# Side-chain replacements in a minibinder for molybdenum cofactor guanylyltransferase

The target is molybdenum cofactor guanylyltransferase.

Target sequence: MTALPLPPRPRIFGLILAGGLARRMGGVDKALVTFEGRPLLTHVAERLAPQVEGVLLSANGPPERFAAFGLQVLPDPLPDHPGPLAGVLAGLEDLAAEEPEVEWMVSAPVDTPRLPADLVTRLLAAGGADGPHLAHAASGGRTHPVVALWPVALRHALRAYLEAGERRVGQFLSAHAAACVPWPTEPHDPFANLNAPEDLARQTGSNSA

Starting binder sequence: MKKRMRRDNPEFFITLIVGSFVDGSEEELREYMKDYNPELFELMRKETGAETLEELTEMLVEKAKELKKKR

A model of the two together, with the target as the first chain:
Amino acid sequence: MTALPLPPRPRIFGLILAGGLARRMGGVDKALVTFEGRPLLTHVAERLAPQVEGVLLSANGPPERFAAFGLQVLPDPLPDHPGPLAGVLAGLEDLAAEEPEVEWMVSAPVDTPRLPADLVTRLLAAGGADGPHLAHAASGGRTHPVVALWPVALRHALRAYLEAGERRVGQFLSAHAAACVPWPTEPHDPFANLNAPEDLARQTGSNSA
Amino acid sequence: MKKRMRRDNPEFFITLIVGSFVDGSEEELREYMKDYNPELFELMRKETGAETLEELTEMLVEKAKELKKKR
């Protein structure tokens, strides 16, 4: 898979989820865990940034720990409602307030450092030019509900869902008829999570693309 | 409105690269840049004035050193 040209300028932002799905690894933020010589956060940001108009970071706690990366950090707006949808809500509400021309947000968790270069293009194609634009990724027979495309207009329904005590991402996506977009897993699964620090194969000569 | 980093602003990619290597070694940054995307290199060339990828790489190394000193 060679580098693609930068996509046309969609009215879409990216959101990296560091707090909602990621768990600490050995007492540090998973976003800051090194993968192939760099923090997980930067792998995801570098792959997502060319596909979107800008990138936000969903994370709780002191934002200065991320200051070197130049990303605006958004805390959860509902701290009593744990889970990744609280981070998604933070992004949607921020974009509604601060970026009125942005119509969509794409989310990705920090532990997917190999995000595909066609992520946004394929999610937008499936989320549709003429309907609600919810879509989520799949690969290898698994769904990845937090690798997903969200209309900013859905923020009110999402807030109500969370305030009613609901938290399951897949249930929300299903209730809103989200499209499921599969990717091939050759040469690798682009959505493979890094869950263990002993991902042993950090030999010299590792490739990225 | 607060300025946000955007994909058509070469400073966005410069900041991400510099930030990802500020606590790492200079050699890791140089190795990362060997295969850097040529289209993104062209975007950053206008911002930095670098004529070659090697020149851009050394400018980013210096920016990472400067950022580390400010922390």
């Amino acid at each position: 898979m060679t580098a693609l040209p930068l996509p046309p300028r969609p009215r879409i932002f990216g959101l990296i989820l560091a707090g909602g799905l990621a768990r600490r690894m050995g007492g540090v933020d998973k976003a800051l865990v090194t993968f192939e010589g760099r923090p997980l956060l930067t792998h995801v940001a570098e792959r997502l940034a060319p596909q979107v108009e800008g990138v936000l970071l969903s994370a709780n706690g002191p934002p200065e720990r991320f200051a070197a990366f130049g990303l605006q950090v958004l805390p959860d707006p509902l701290p009593d409602h744990p889970g990744p949808l609280a981070g998604v809500l933070a992004g949607l509400e921020d974009l509604a307030a601060e970026e009125p021309e942005v119509e969509w947000m794409v989310s990705a968790p920090v532990d997917t450092p190999r995000l595909p270069a066609d992520l946004v293009t394929r999610l937008l194609a499936a989320g549709g030019a003429d309907g609600p634009h919810l879509a989520h990724a799949a690969s290898g027979g698994r769904t990845h509900p937090v690798v997903a495309l969200w209309p900013v207009a859905l923020r009110h329904a999402l807030r109500a869902y969370l305030e009613a005590g609901e938290r399951r991402v897949g249930q929300f996506l299903s209730a809103h008829a989200a499209a499921c977009v599969p990717w091939p897993t050759e040469p690798h699964d682009p959505f493979a999570n890094l869950n263990a620090p002993e991902d042993l194969a950090r030999q010299t000569g590792s490739n990225s693309a | 409105m607060k300025k946000r980093m955007r994909r058509d602003n070469p400073e966005f990619f410069i900041t991400l690269i510099v930030g990802s290597f500020v606590d790492g070694s200079e050699e890791e940054l140089r190795e990362y840049m060997k295969d850097y995307n040529p289209e993104l290199f062209e975007l950053m060339r206008k911002e930095t004035g670098a004529e070659t990828l090697e020149e851009l790489t050394e400018m980013l190394v210096e920016k990472a050193k400067e950022l580390k000193k400010k922390r």

Every structure and outcome here reflects how a predictive model sees the interface, and none comes from an experiment.

## Trial 1: Leu43 to Tyr

Leu43, in the binder's third helix, has no assignable contacts because the model cannot confidently place the starting design on the target. Replacing it with Tyr leaves predicted binding about the same. The placement stays uncertain, and the starting sequence remains the working design.

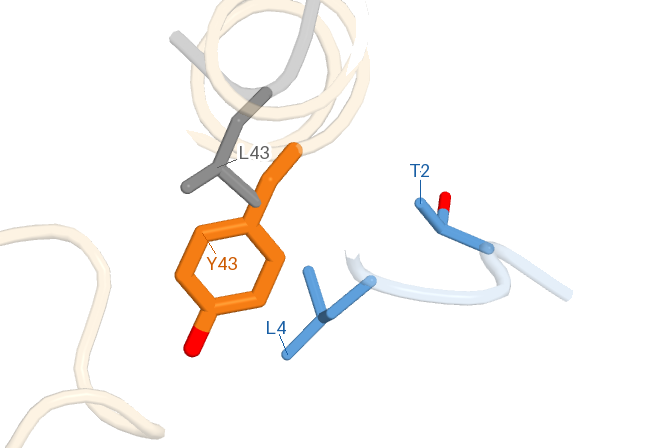
Binder Leu43 to Tyr near target Thr2 and Leu4, with the old side chain in gray, the new one in orange and target residues in blue. The close-ups each come from a single predicted structure, whose polar contacts are dashed; only those that persist from model to model count as bonds in the text.

## Trial 2: Glu39 to Gln

This replacement removes a negative charge from the same helix, where Glu39 has no reliable contacts either. Predicted binding is essentially unchanged. Gln39 rests against target Leu6, but the contact brings no evident benefit and the replacement is not kept.

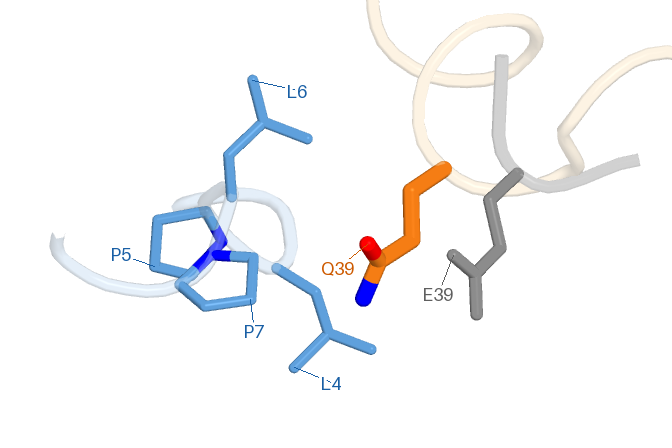
Binder Glu39 to Gln, with target Leu4, Pro5, Leu6 and Pro7.

## Trial 3: Arg7 to Ala and Ile17 to Leu

Arg7 lies in the binder's opening loop and Ile17 in its first helix, both still without defined partners. The double replacement is predicted to bind much more tightly and becomes the working design.

Ala7 fits against target Ala49, Val52, Glu53 and Gly54, and forms a backbone-to-backbone hydrogen bond with Glu53. Leu17 lies against target Arg38. A small side chain may let the loop approach closely enough to pair backbones, while Leu may suit the hydrocarbon part of the arginine. Neither can be credited separately.

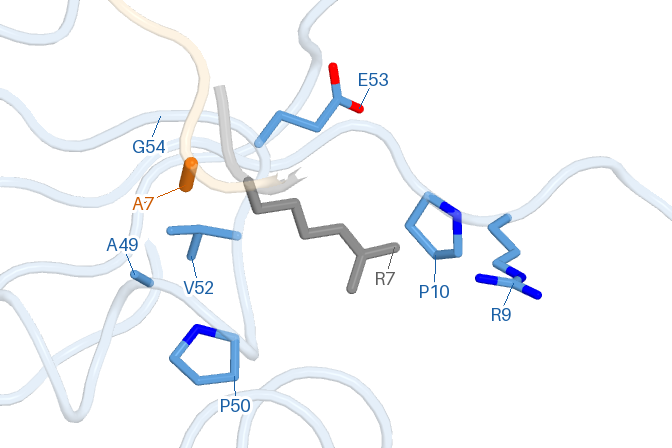
Binder Arg7 to Ala, with target residues including Ala49, Val52, Glu53 and Gly54.

## Trial 4: Phe13 to Tyr

In the binder's first helix, Phe13 leans on Glu46 and Ala49 of a target helix. Tyr here gives a better predicted binder and is carried forward. The ring keeps the same partners. Its hydroxyl may suit the polar surroundings of Glu46, although no new hydrogen bond appears to explain the gain.

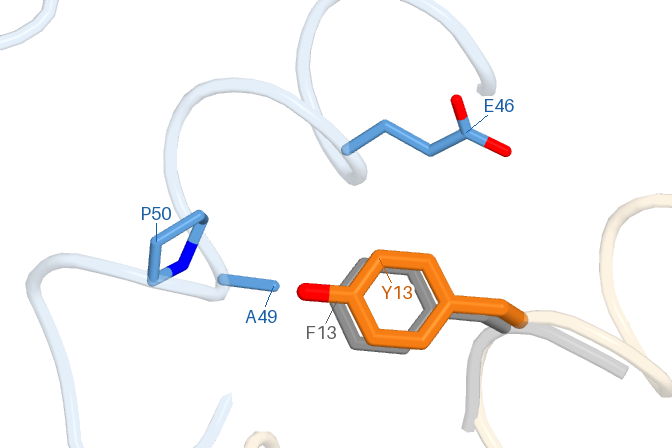
Binder Phe13 to Tyr, with target Glu46, Ala49 and Pro50.

## Trial 5: Tyr13 to Lys and Leu67 to Phe

Binder Tyr13 covers target Glu46 and Ala49, while Leu67, in the fourth helix, touches target Ala68. Together, the replacements are predicted to weaken binding sharply, and both are dropped.

Phe67 reaches target Ala67 as well as Ala68, but Lys13 finds no lasting partner despite the nearby glutamate. Binder Phe12 leaves target Ala45, Leu17 leaves target Arg38, and Ser20 moves its hydrogen bond from Arg38 to target Thr42. Losing the ring may unseat the first helix, though Phe67 could share the blame.

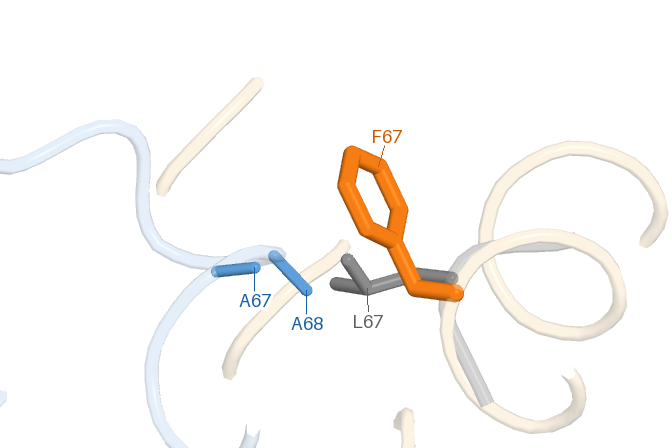
Binder Leu67 to Phe beside target Ala67 and Ala68, with the old binder laid onto the new pose.

## Trial 6: Arg4 to Asn

From the opening loop, binder Arg4 lies across target Phe13 and Leu56 and forms salt bridges with target Asp94 and Glu99. With Asn, the design is far less likely to bind, by the model, so Arg stays.

Asn4 touches only target Gln72. Short and neutral, it offers neither arginine's reach nor its charge, which probably costs the loop an anchor. Binder Phe12, Tyr13 and Leu17 also lose contacts, and new ones from Leu16 to target Thr42 and Tyr32 to target Glu46 do not compensate.

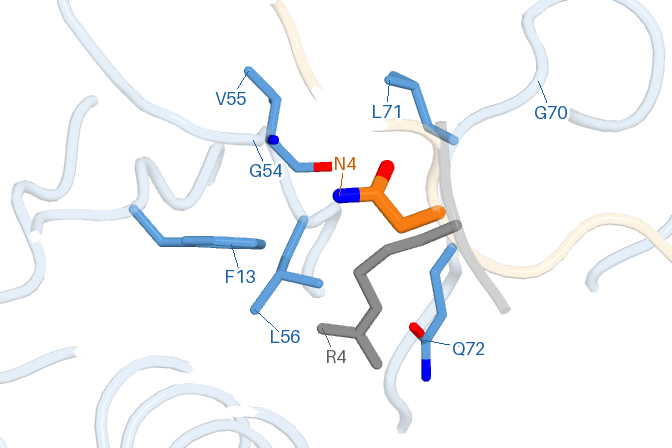
Binder Arg4 to Asn, with target residues including Phe13, Leu56 and Gln72.

## Trial 7: Tyr13 to Ala

This replacement trims the binder ring that rests on target Glu46 and Ala49 to a methyl group. The result is a poorer predicted binder, and Tyr is retained. Ala13 makes no persistent contact, and neighboring Phe12 loses target Ala45. Since Ala favors helices, missing packing is a likelier cause than a disrupted fold.

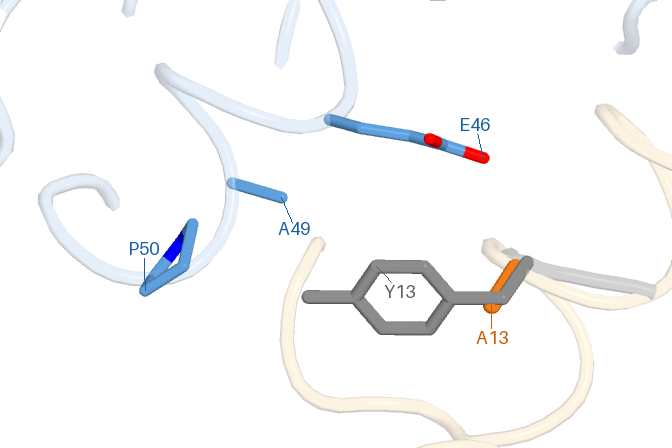
Binder Tyr13 to Ala, with target Glu46, Ala49 and Pro50.

## Trial 8: Leu43 to Tyr

The replacement from Trial 1 returns on the current working design, where binder Leu43 has no consistent contact with the target. This time it is predicted to strengthen binding, and it joins the working design.

Tyr43 also stays off the target, while binder Met5 gains contact with target Gly70 and Ala7 settles against target Gly54. The effect is presumably indirect, and the contacts do not reveal its mechanism. A replacement that does nothing in an unsettled design can still matter once there is a defined interface.

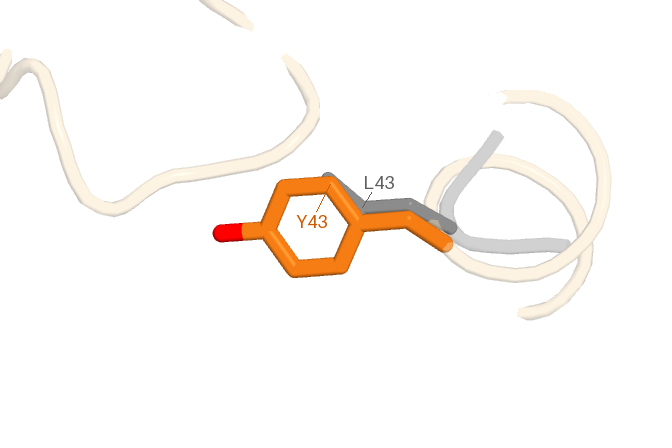
Binder Leu43 to Tyr, with no target residue close enough to be drawn.

## Trial 9: Tyr13 to Asn

Binder Tyr13 now rests mainly on target Glu46. The Asn variant is predicted to bind much more weakly and is set aside. Asn13 only grazes Glu46. In the loop, Ala7 gains contact with target Glu53 but loses Gly54, and Met5 leaves target Gly70. A small polar group apparently cannot stand in for a broad ring, and Asn's low helix preference may add to the cost.

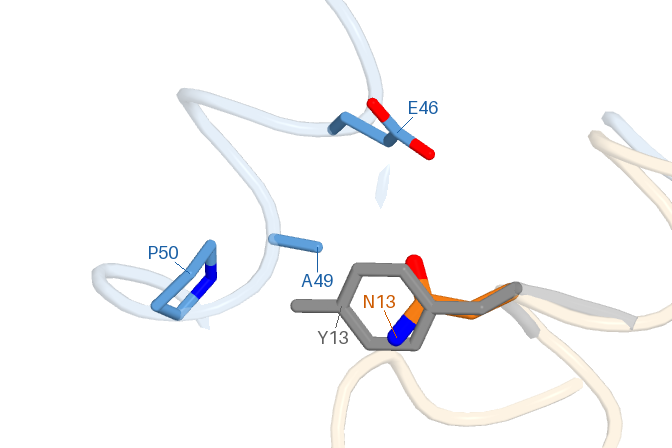
Binder Tyr13 to Asn, with target Glu46, Ala49 and Pro50.

## Trial 10: Tyr13 to Asp

Here an acid takes the place of the binder ring lying on target Glu46. The model rates the design far less likely to bind, so the working design stands.

Asp13 holds no contact. Binder Leu16 and Ser20 shift toward target Thr42, while Met5 and Ala7 lose part of their footing. Repulsion from Glu46 may contribute, but neutral Asn also fares badly. The shared explanation is probably loss of the ring, compounded by a short polar residue in a helix.

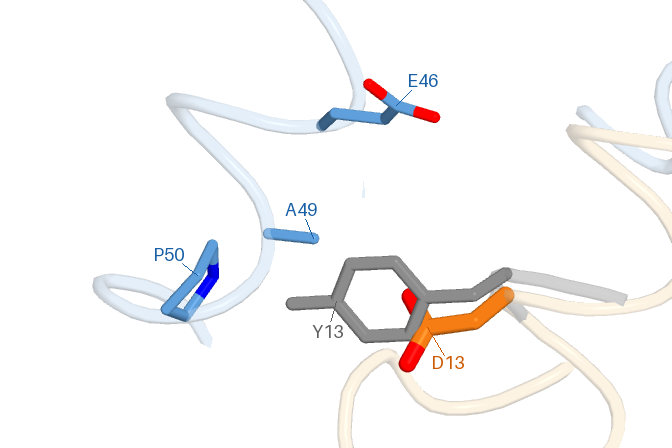
Binder Tyr13 to Asp, with target Glu46, Ala49 and Pro50.

## Trial 11: Ala7 to Gly and Phe21 to Trp

Binder Ala7 sits against target Ala49, Val52 and Gly54 and bonds to the Glu53 backbone. Phe21, in the first helix, lies on target Arg38. The pair yields a much poorer predicted binder and is not adopted.

Gly7 keeps the backbone hydrogen bond but loses the packing, and Trp21 has no stable partner. Binder Met5, Phe12 and Tyr13 lose contacts too, as Ser20 turns toward target Pro39 and Thr42. Gly may loosen the loop and Trp may be too bulky, but their effects cannot be separated.

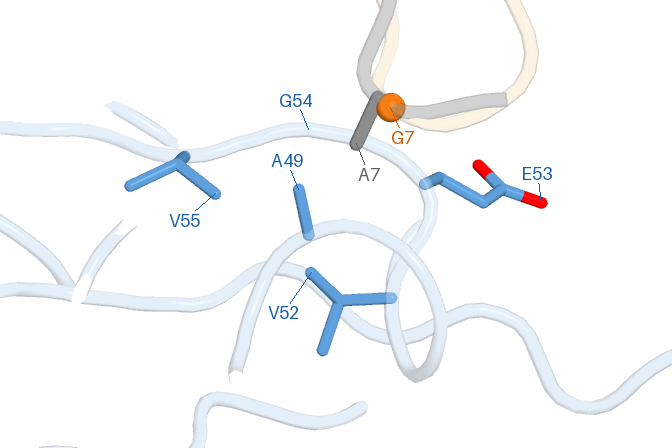
Binder Ala7 to Gly, with target residues including Ala49, Val52, Glu53 and Gly54.

## Trial 12: Thr15 to Leu

Thr15, in the binder's first helix, touches target Phe69. Leu is predicted to weaken binding, so Thr remains. Leu15 meets target Gly70 instead, and binder Met5 loses that same residue. Ala7 leaves target Gly54 and Tyr32 leaves target Gly37, although Leu16 gains a backbone hydrogen bond to target Arg38. The longer side chain may nudge the binder out of position.

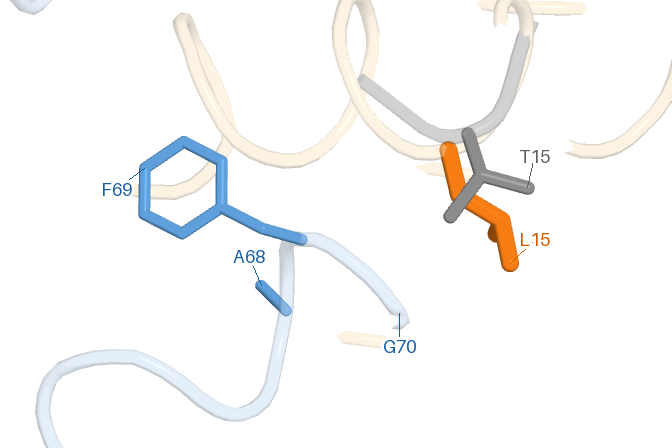
Binder Thr15 to Leu, with target Ala68, Phe69 and Gly70.

## Trial 13: Ser20 to Thr

Binder Ser20, in the first helix, both touches and hydrogen-bonds to target Arg38. With Thr, the design is predicted to bind far more weakly, and Ser is kept.

Thr20 lies against target Pro39 and Thr42 and bonds to the latter. Binder Arg4 and Leu16 gain contacts, but Met5 loses target Gly70 and Ala7 loses target Val52 and Gly54. The extra methyl probably does not fit the original arrangement. As in Trials 5, 10 and 11, a bond from this position to Thr42 accompanies a poorer prediction.

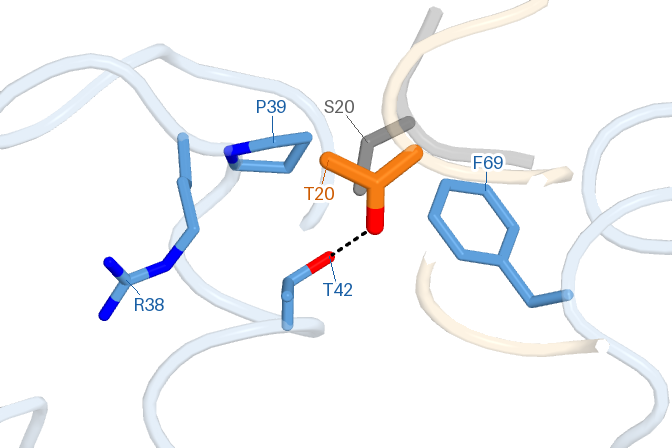
Binder Ser20 to Thr, with target Arg38, Pro39, Thr42 and Phe69.

## Trial 14: Ala7 to Val

This replacement enlarges binder Ala7, which nestles against target Ala49, Val52 and Gly54 while pairing with the Glu53 backbone. The variant is less likely to bind, by the model, and is discarded.

Val7 preserves these interactions and adds packing on Glu53. Binder Arg4 and Leu16 also find new partners, but Met5 leaves target Gly70 and Tyr32 leaves target Gly37. The branched side chain seems to fit only at the price of shifting the wider interface.

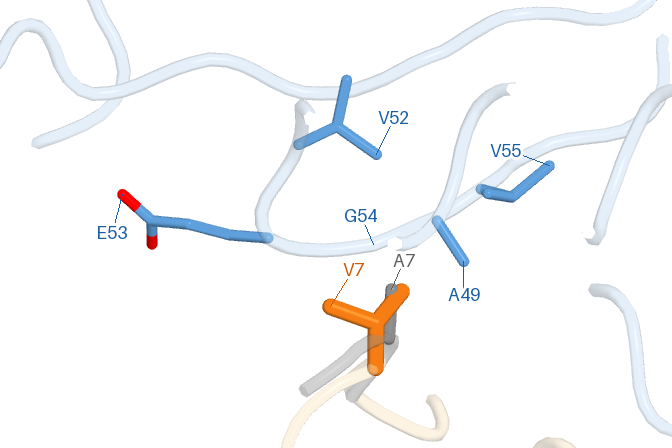
Binder Ala7 to Val, with target residues including Ala49, Val52, Glu53 and Gly54.

## Trial 15: Phe12 to Tyr and Leu16 to Trp

In the first helix, binder Phe12 occupies a hydrophobic patch of target Ala45, Ala49, Val55 and Leu71, and Leu16 touches target Glu46 and Phe69. The combination is a far poorer predicted binder and is rejected. The model can no longer place it confidently. A buried hydroxyl, an oversized Trp or both could be responsible.

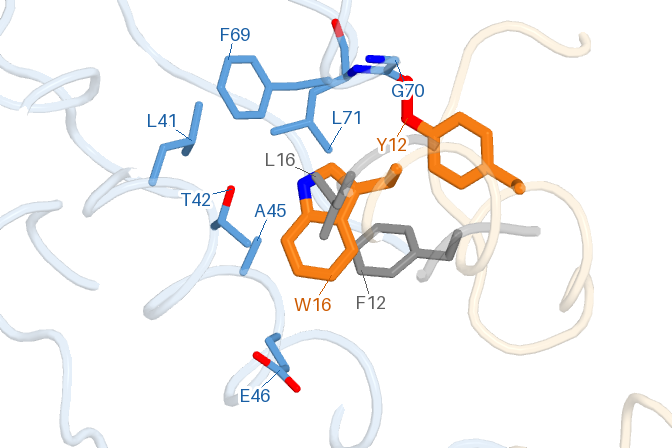
Binder Phe12 to Tyr and Leu16 to Trp, with target residues including Ala45, Glu46, Phe69 and Leu71.

## The final design

The best design is the one from Trial 8, carrying Arg7 to Ala, Phe13 to Tyr, Ile17 to Leu and Leu43 to Tyr. It has a confidently modelled interface and is predicted to bind much more tightly than the start.

Final binder sequence: MKKRMRADNPEFYITLLVGSFVDGSEEELREYMKDYNPELFEYMRKETGAETLEELTEMLVEKAKELKKKR

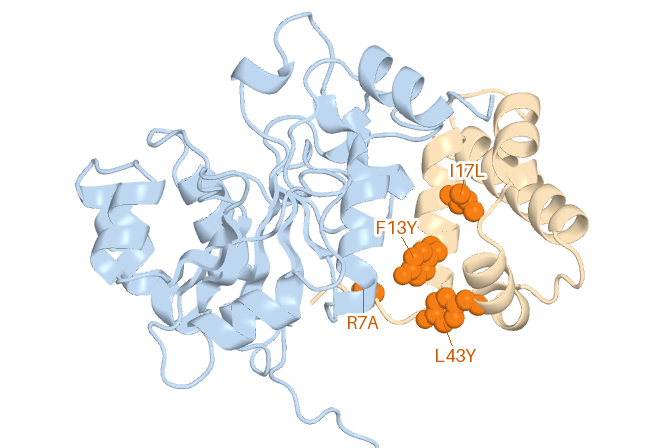
The final complex, with the target in pale blue, the binder in pale orange and side chains that differ from the start as orange spheres.

## What this target wants from a binder

In the binder's opening loop, the predictions favor a long, positive side chain at position 4, facing target Asp94 and Glu99. Arg6, never varied, adds salt bridges to target Glu53 and Glu99. Position 7 does best with Ala, which packs closely while its backbone pairs with Glu53.

Along the first helix, the predictions favor an aromatic ring at position 13 against target Glu46, preferably Tyr, and compact Thr at 15 beside target Phe69. Phe12 and Leu16 provide hydrophobic packing, though they were only varied together. Target Arg38 is held by binder Leu17, Ser20, Phe21 and Tyr32, with Ser preferred over Thr at 20. Away from the interface, Tyr43 is favored for reasons that remain unclear.

The predictions argue against shortening and neutralizing Arg4, removing the ring at 13, or adding bulk at 7, 15 or 20. Trp at 16 or 21 is suspect, but appears only in paired replacements. New local contacts are a poor guide when they come at the expense of the loop's fit or the hold on target Arg38.